A flat, partly aromatic protein surface poses a problem of fit: a binder must cover exposed nonpolar side chains while accommodating the charged groups among them. The site considered here, on a bacterial lactoglutathione lyase-like protein (lactoylglutathione lyase-like), presents phenylalanine, valine and tryptophan on strands, alongside glutamate and glutamine, with tyrosine, leucine and another glutamate in nearby loops. The binder is a nanobody.

Target sequence: MRLLTALLAAALIAGCASNERTAPMATVGLVKIPVTDLAKAAAFYRESLGLKEEFAVVEYGWAQYETGAVPLCLYVPGKGGGNGVPGHCDSVHLVVENAAAFHDEVAKRCKSPVGAVMKSDDGGVFFEIRDPDGNTIKVMQRGK

Starting nanobody: EVQLVESGGGLVQAGGSLRLSCVASGINIGDVIMAWYRQPPGNERDWVATIIEEYAPYADSVKGRFTVSRDNAKNTLYLQMNSLEPEDTATYYCWDPDRVIWGQGTLVTVSS

Structure prediction before any mutation:
């Protein structure tokens, strides 16, 4: 990624025009979650969470889900996708229109425990769930 | 710097065929995951096909009609599109998920 170049380019762009919505110098292109068993993990994201699977290639160790602007991906460490530790990823948040309703649907499909629906200090609604490796997914209700 | 340059688009009648090319520089196309996406006019980009080692998954809408392949000696990714339909009208992009880069795109217009 173009870390230093992006900072310099952003400074040059910022001097040009009074544009209310300045494009960022960098965007997130994908997020990826390390898993041990791709087939088992893919089934969780596809069937339990109900995400639309673009593809999964078990022998290679990569799967990809349609999640809006950036894909959510699964990878098996040591296969070229990265060197993360399965079970230790807690950085992914999914946003849904109604977290309590989504929780109830996931609980019907998921064979393992689903975290209780909770409220944050500002009234936000969310819950957590763990994938087969123990990675944490937080599901949050879209705010206004 | 890694660059991807798509070509081979154009105007074609329904039922026709086109072959798109994506020439890569700065990476070895045989060592990475490569994909084709398309963006229909006024819509978001849709996944079309991926090539990953010997595996090539396809979107249901193109399965049986499109074939992804690569020529490692030319460092080029291909998309062979047969039995084209007006719904295939889109700008087609190649994509490298490891470096999160897109080519400039090549426009395919399928007339009825």
């Amino acid at each position: 990624m173009r870390l230093l170049t992006a900072l310099l380019a952003a400074a040059l762009i910022a001097g040009c025009a009074s544009n209310e919505r300045t494009a960022p110098m960098a965007t997130v292109g994908l997020v990826k979650i390390p898993v041990t068993d791709l087939a088992k993990a893919a089934a969780f994201y596809r069937e339990s969470l109900g995400l639309k699977e673009e593809f999964a290639v078990v022998e290679y160790g990569w799967a990809q889900y349609e999640t809006g602007a950036v894909p959510l991906c699964l990878y098996v460490p040591g296969k070229g996708g990265g060197n993360g530790v399965p079970g230790h990823c807690d950085s992914v948040h999914l946003v849904v229109e109604n977290a309590a309703a989504f929780h109830d649907e996931v609980a019907k499909r998921c064979k393992s425990p689903v975290g209780a629906v909770m409220k944050s200090d500002d009234g936000g609604v969310f819950f957590e769930i763990r994938d087969p490796d123990g990675n944490t997914i937080k599901v949050m209700q879209r705010g206004k | 710097e890694v660059q991807l340059v798509e070509s081979g688009g154009g105007l074609v009648q329904a039922g026709g065929s086109l072959r798109l090319s994506c020439v890569a520089s700065g990476i070895n196309i045989g060592d990475v995951i490569m994909a084709w996406y398309r963006q229909p006019p006024g819509n978001e980009r849709d996944w079309v096909a991926t090539i990953i080692e010997e595996y090539a998954p396809y979107a249901d809408s193109v399965k049986g009609r499109f074939t992804v392949s690569r020529d490692n000696a030319k460092n080029t990714l291909y998309l062979q599109m047969n039995s084209l339909e007006p719904e295939d009208t889109a700008t087609y992009y190649c994509w490298d998920p490891d470096r999160v880069i897109w080519g400039q795109g090549t426009l395919v217009t399928v007339s009825s």

All structures and changes in binding are computational predictions, not experimental observations. Numbering is sequential along each chain and follows no antibody scheme.

At the start, binder T50, I52, E53, Y55 and P57 in CDR2 together cover target F55, V57, E59 and Y60, while I33 in CDR1 meets target Y60 and W62. In the framework, Y37 hydrogen-bonds to target E54 and Q64, and W47 lies against target E54 and F55. In CDR3, W95 rests on target Q64 and P71, and V100 on target G29. Each design adds binder mutations to the running best and is compared with it.

## Design 1: T50D

The sequence containing T50D is predicted to bind far more loosely. Threonine lies against target F55, whereas the aspartate variant cannot be placed reliably. Burying a carboxylate beside a phenyl ring is plausibly costly.

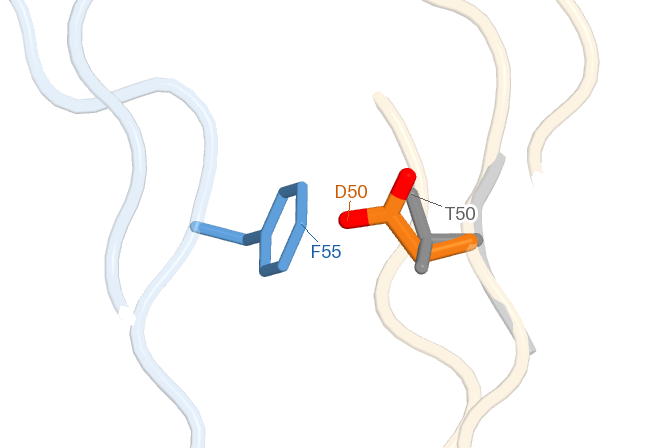
T50D overlaid on the earlier pose near target F55, with the old side chain gray, the new one orange and target residues blue. Each close-up shows one of several predicted models, with close polar atoms joined by dashes; some don't hold up in repeat predictions, and the text doesn't count them.

## Design 2: T50R

With T50R, the nanobody is expected to bind far more loosely. Again no dependable pose emerges. Since both charges fare badly, the difficulty beside target F55 probably goes beyond the sign of the charge.

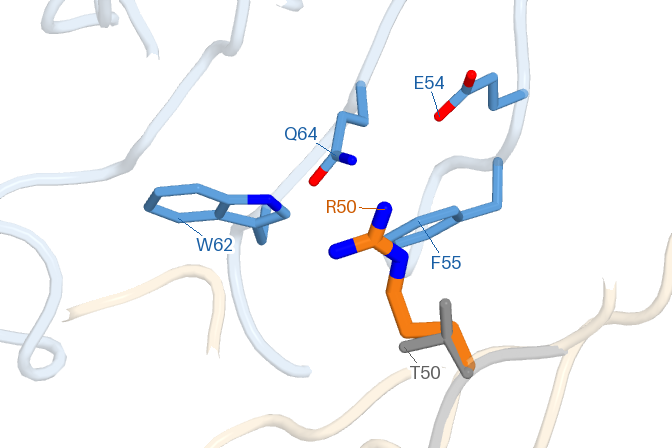
T50R overlaid on the earlier pose, with target E54, F55, W62 and Q64.

## Design 3: P97I

Predicted affinity following P97I turns out higher. Proline in CDR3 only grazes target L30, while isoleucine, in a shifted pose, packs against both L30 and W62. The branched hydrocarbon likely buries more of this nonpolar patch. P97I is carried forward.

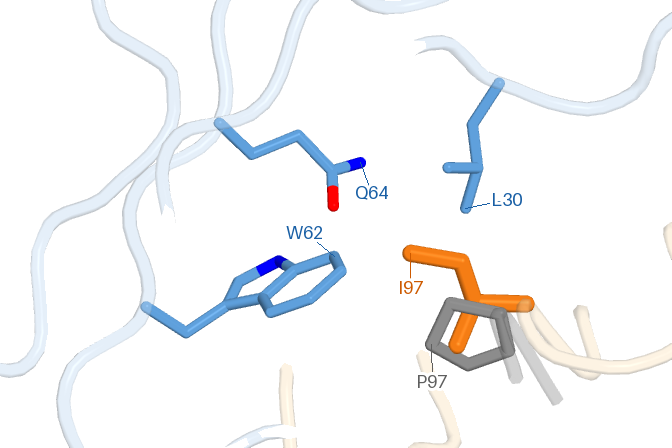
P97I with target L30, W62 and Q64.

## Design 4: I33L/P57I/D98L

The sequence containing I33L/P57I/D98L binds more tightly in the model and becomes the running best. Binder L33 and L98 both engage target W62, which their predecessors touched faintly or not steadily, and position 57 keeps target F55 and V57. The pose shifts, costing binder E53 and Y55 some packing. Better coverage of the tryptophan may explain the gain, though no single mutation can be credited.

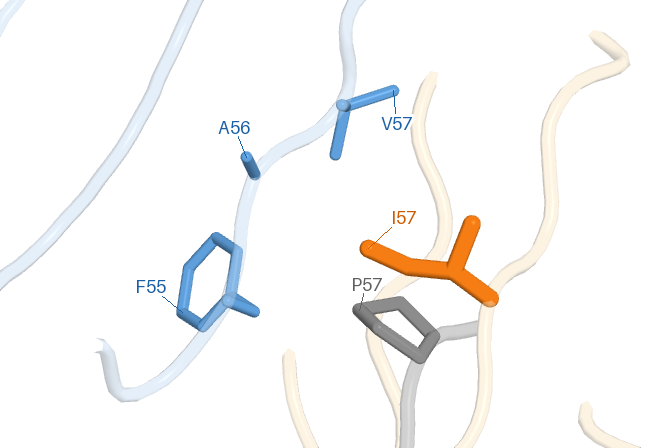
P57I with target F55, A56 and V57.

## Design 5: Y55K/I57W

With Y55K/I57W, computed binding is far looser. Binder K55 forms a salt bridge with target E59, and W57 still meets target F55 and V57, but the pose moves and binder Y37 loses its packing against target E54. The bulky indole may displace the binder at a cost the salt bridge cannot repay.

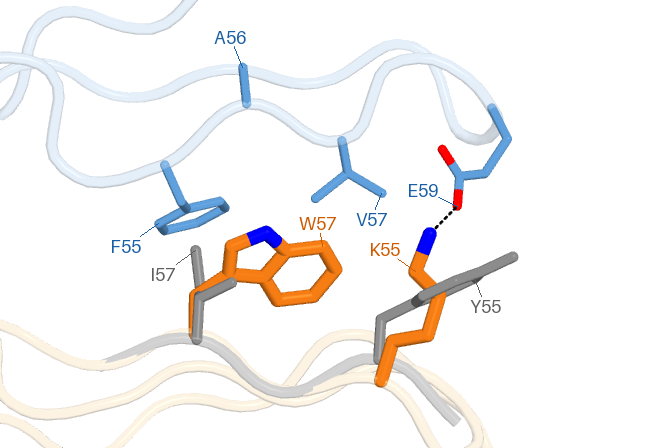
Y55K/I57W with target F55, V57 and E59, the old binder overlaid on the new pose.

## Design 6: I57V/I97T/L98M

Modelled affinity following I57V/I97T/L98M is about unchanged, and the running best stands. Binder positions 97 and 98 give up target W62 and merely brush L30. Valine preserves the contacts at position 57, while binder E53 and Y55 gain packing against target Y60, so gains in CDR2 may offset losses in CDR3.

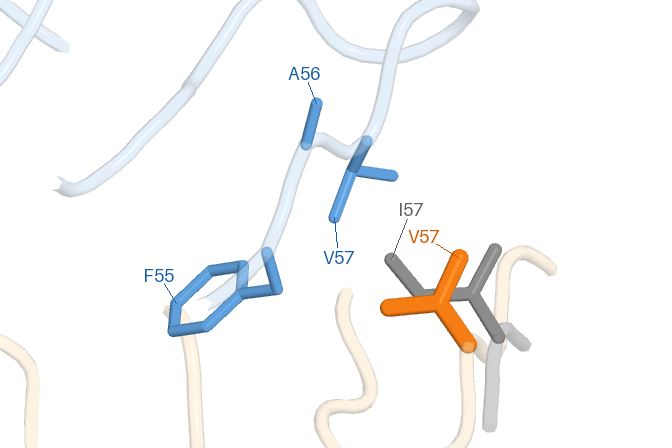
I57V with target F55, A56 and V57.

## Design 7: E53Q/I57L/L98F

The sequence containing E53Q/I57L/L98F is predicted to bind more loosely. As the pose shifts, binder Q53 settles against target Y60, but L57 loses target F55 and F98 loses target W62. These losses plausibly outweigh the gain, suggesting that shape matters as well as hydrophobicity.

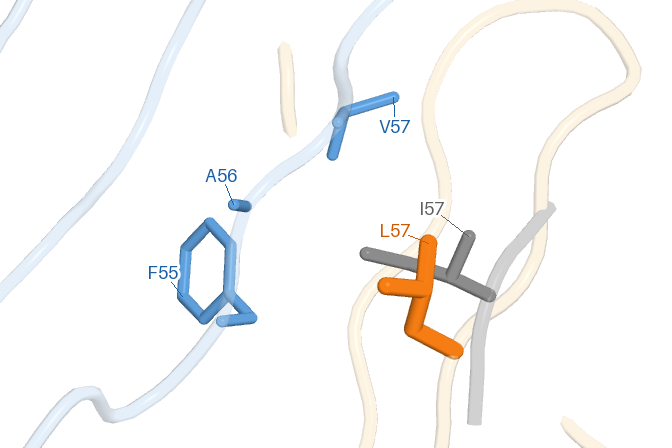
I57L with target F55, A56 and V57.

## Design 8: L33W/L98H/V100H

With L33W/L98H/V100H, much looser binding is expected. Binder W33 reaches beyond target W62 to Y60 and G80, and H100 retains target G29 and L30, but H98 leaves target W62. Binder E44 also approaches the like-charged target E66. Lost leucine packing and repulsion could both contribute.

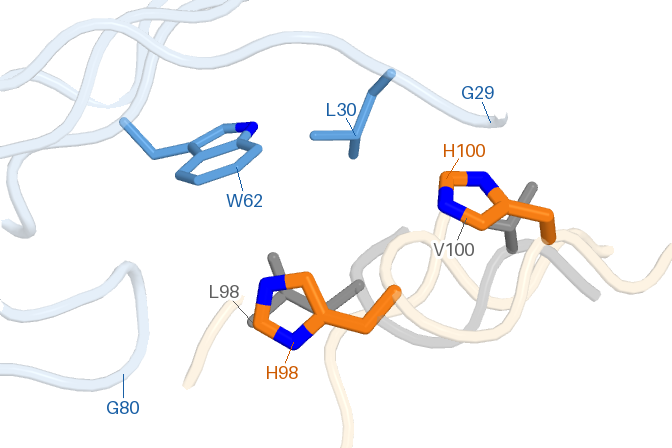
L98H/V100H with target G29, L30, W62 and G80.

## Design 9: I52V/I57V

Computed affinity following I52V/I57V turns out higher, and both mutations are carried forward. Binder V52 adds target V57 to its contact with Y60, and binder V57 keeps target F55 and V57. Binder E53 regains target Y60, and Y55 regains target V57. Shortening both side chains while preserving their β-branching may let CDR2 sit closer.

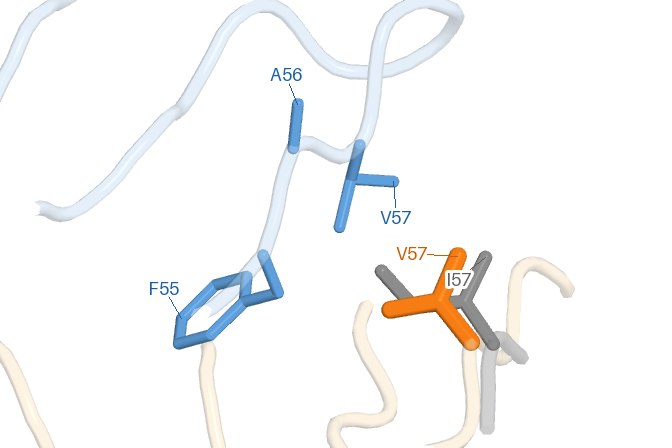
I57V beside target F55, A56 and V57.

## Design 10: T50G/Y55I

The sequence containing T50G/Y55I binds far more loosely in the model. Isoleucine retains the tyrosine's contacts with target V57 and E59, but glycine loses target F55 and the pose shifts. Removing the side chain may leave a gap or loosen the backbone.

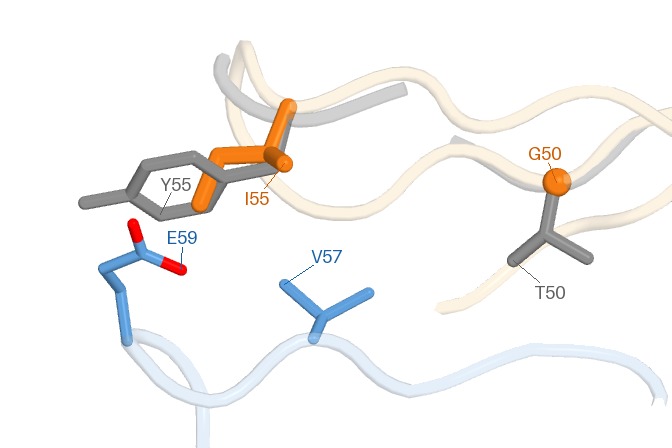
T50G/Y55I with target V57 and E59, the old binder overlaid on the new pose.

## Design 11: L33M/V57Y

With L33M/V57Y, the nanobody is predicted to bind more loosely. Binder M33 adds contact with target F55, while Y57 abandons that ring and hydrogen-bonds to target E59. A bond that competes with water may be poor compensation for the valine's packing.

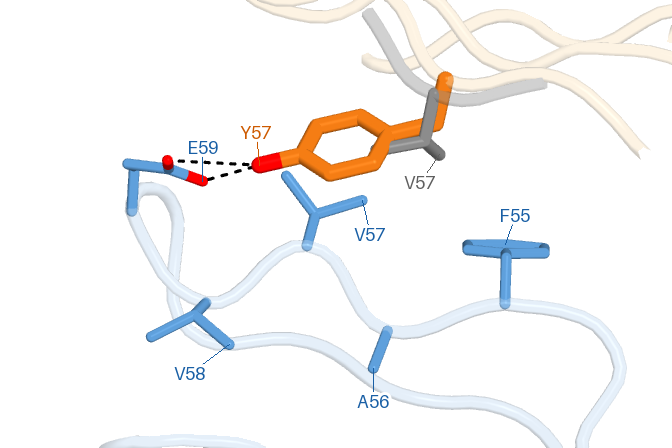
V57Y with target F55, V57 and E59.

## Design 12: T50K/V100I

Predicted affinity following T50K/V100I turns out far lower. The original residues touch target F55 and G29 respectively, but the variant's placement is too uncertain to assign contacts. Earlier charged substitutions at position 50 make lysine the likelier cause.

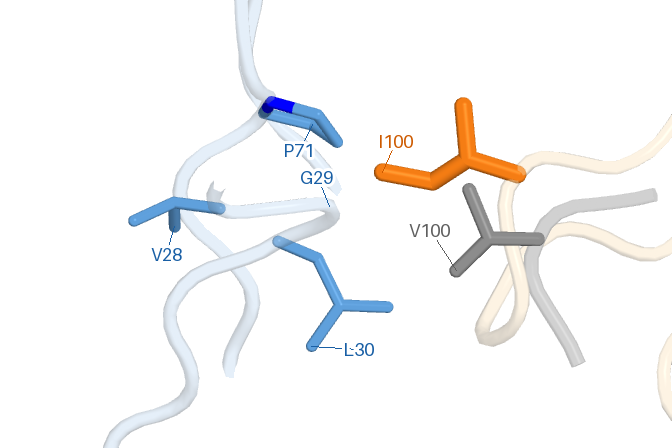
V100I overlaid on the earlier pose, with target V28, G29, L30 and P71.

## Design 13: L33M/T50R

The sequence containing L33M/T50R is expected to bind much more loosely. No reliable arrangement replaces the packing of binder L33 on target Y60 and W62, or of T50 on target F55. The result resembles that of T50R alone.

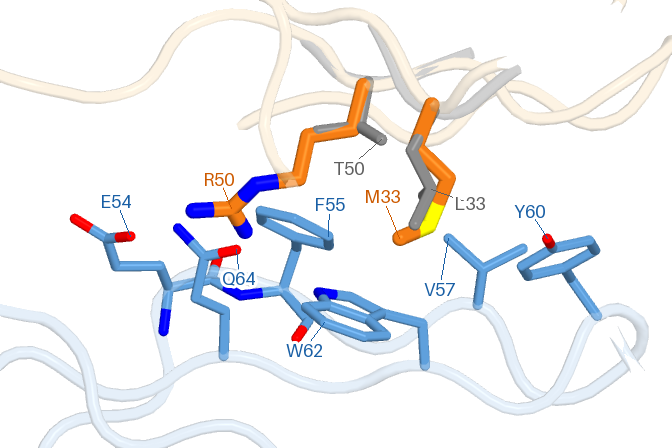
L33M/T50R overlaid on the earlier pose, with target F55, Y60 and W62.

## Design 14: T50I

With T50I, modelled binding is looser. Isoleucine keeps target F55 and reaches target V57, but binder V52 and Y55 lose that valine, and binder D46 nears the like-charged target E54. Even modest added bulk appears to disturb neighbouring contacts.

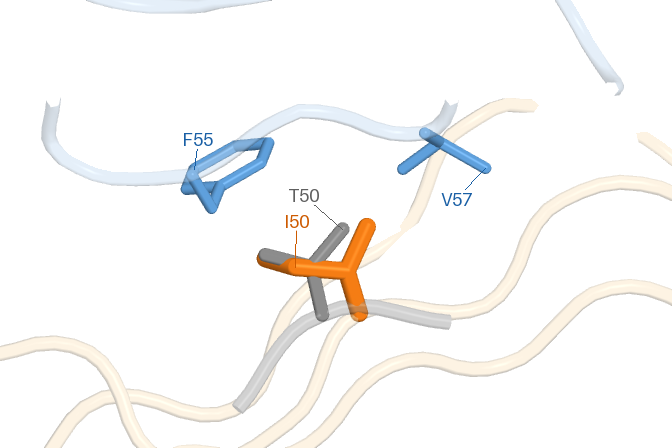
T50I with target F55 and V57.

## Design 15: V32A/E53R

Computed affinity following V32A/E53R is essentially unchanged, and neither mutation is kept. Position 32 has no persistent contact in either form, and arginine lies against target Y60 as glutamate does. Charge at position 53 seems to matter little.

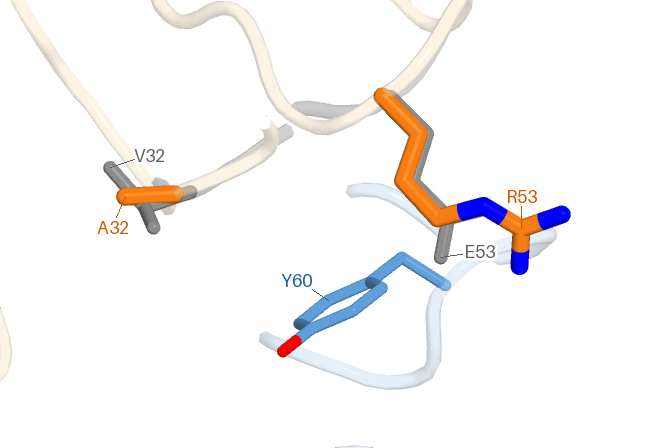
V32A/E53R with target Y60.

## Design 16: N28T

The sequence containing N28T is predicted to bind about as tightly as the running best, which stands. Neither side chain steadily touches the target from this CDR1 position, consistent with the lack of effect.

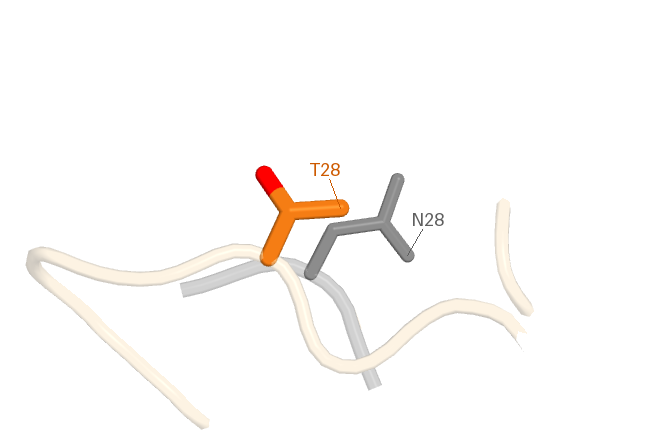
N28T, with no target residue near enough to draw.

## Design 17: Y55I

With Y55I, the nanobody is expected to bind much like the running best, and tyrosine stays. Both residues meet target V57 and E59, so the ring appears dispensable. This points to T50G as the main liability in design 10.

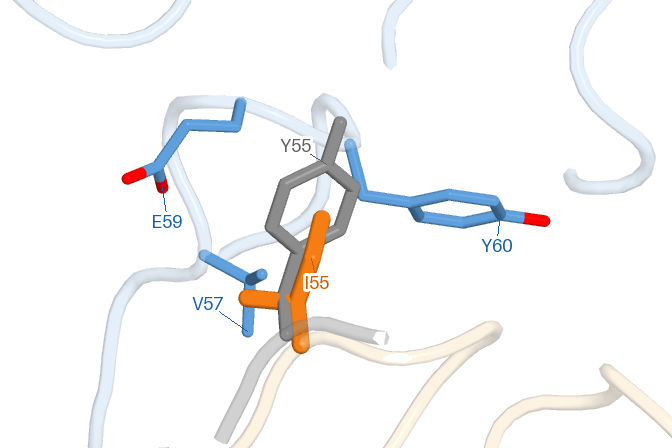
Y55I with target V57, E59 and Y60.

## Design 18: V52W/I97Y/L98V

Modelled affinity following V52W/I97Y/L98V turns out far lower. Binder W52 trades target V57 for E59, Y97 loses target F55 while hydrogen-bonding to Y60, and V98 no longer reaches target W62. The pose shifts, perhaps because the larger rings crowd the interface.

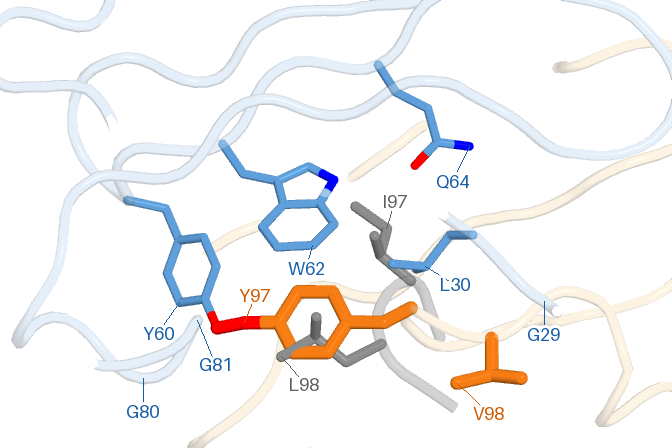
I97Y/L98V with target L30, Y60, W62 and Q64.

## What the predictions favor

The overall best is design 9, which carries I33L/I52V/P57V/P97I/D98L. It has a confidently modelled interface and is predicted to bind far more tightly than the starting nanobody.

Final sequence: EVQLVESGGGLVQAGGSLRLSCVASGINIGDVLMAWYRQPPGNERDWVATIVEEYAVYADSVKGRFTVSRDNAKNTLYLQMNSLEPEDTATYYCWDILRVIWGQGTLVTVSS

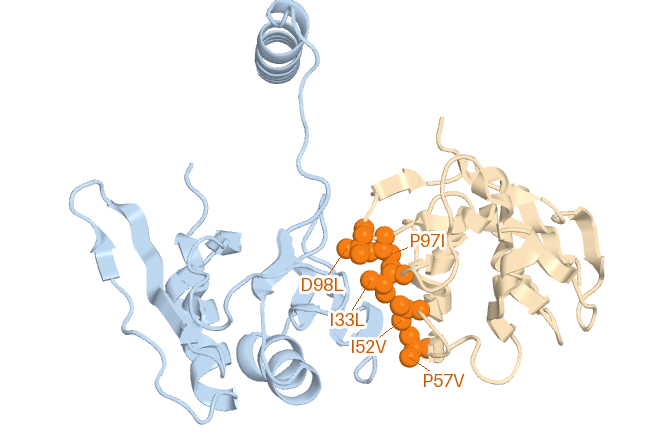
The final complex, with the target pale blue, the binder pale orange and side chains differing from the start as orange spheres.

The predictions favor compact aliphatic side chains against this target's aromatic residues. Binder L33, I97 and L98 gather around target W62, while valines at binder positions 52 and 57 cover target F55, V57 and Y60. Threonine at binder position 50 outperforms every replacement tried, suggesting a need for a small, uncharged side chain against target F55. Binder Y37 supplies hydrogen bonds and W47 further packing, although neither is tested by mutation. Binder positions 28, 32, 53 and 55 tolerate some variation.

The changes to avoid are charge, added bulk or glycine at position 50 and, less certainly because they come with other mutations, large aromatic residues at positions 33, 52, 57, 97 and 98. In these predictions, a new salt bridge or hydrogen bond does not rescue a design whose close nonpolar fit is disturbed.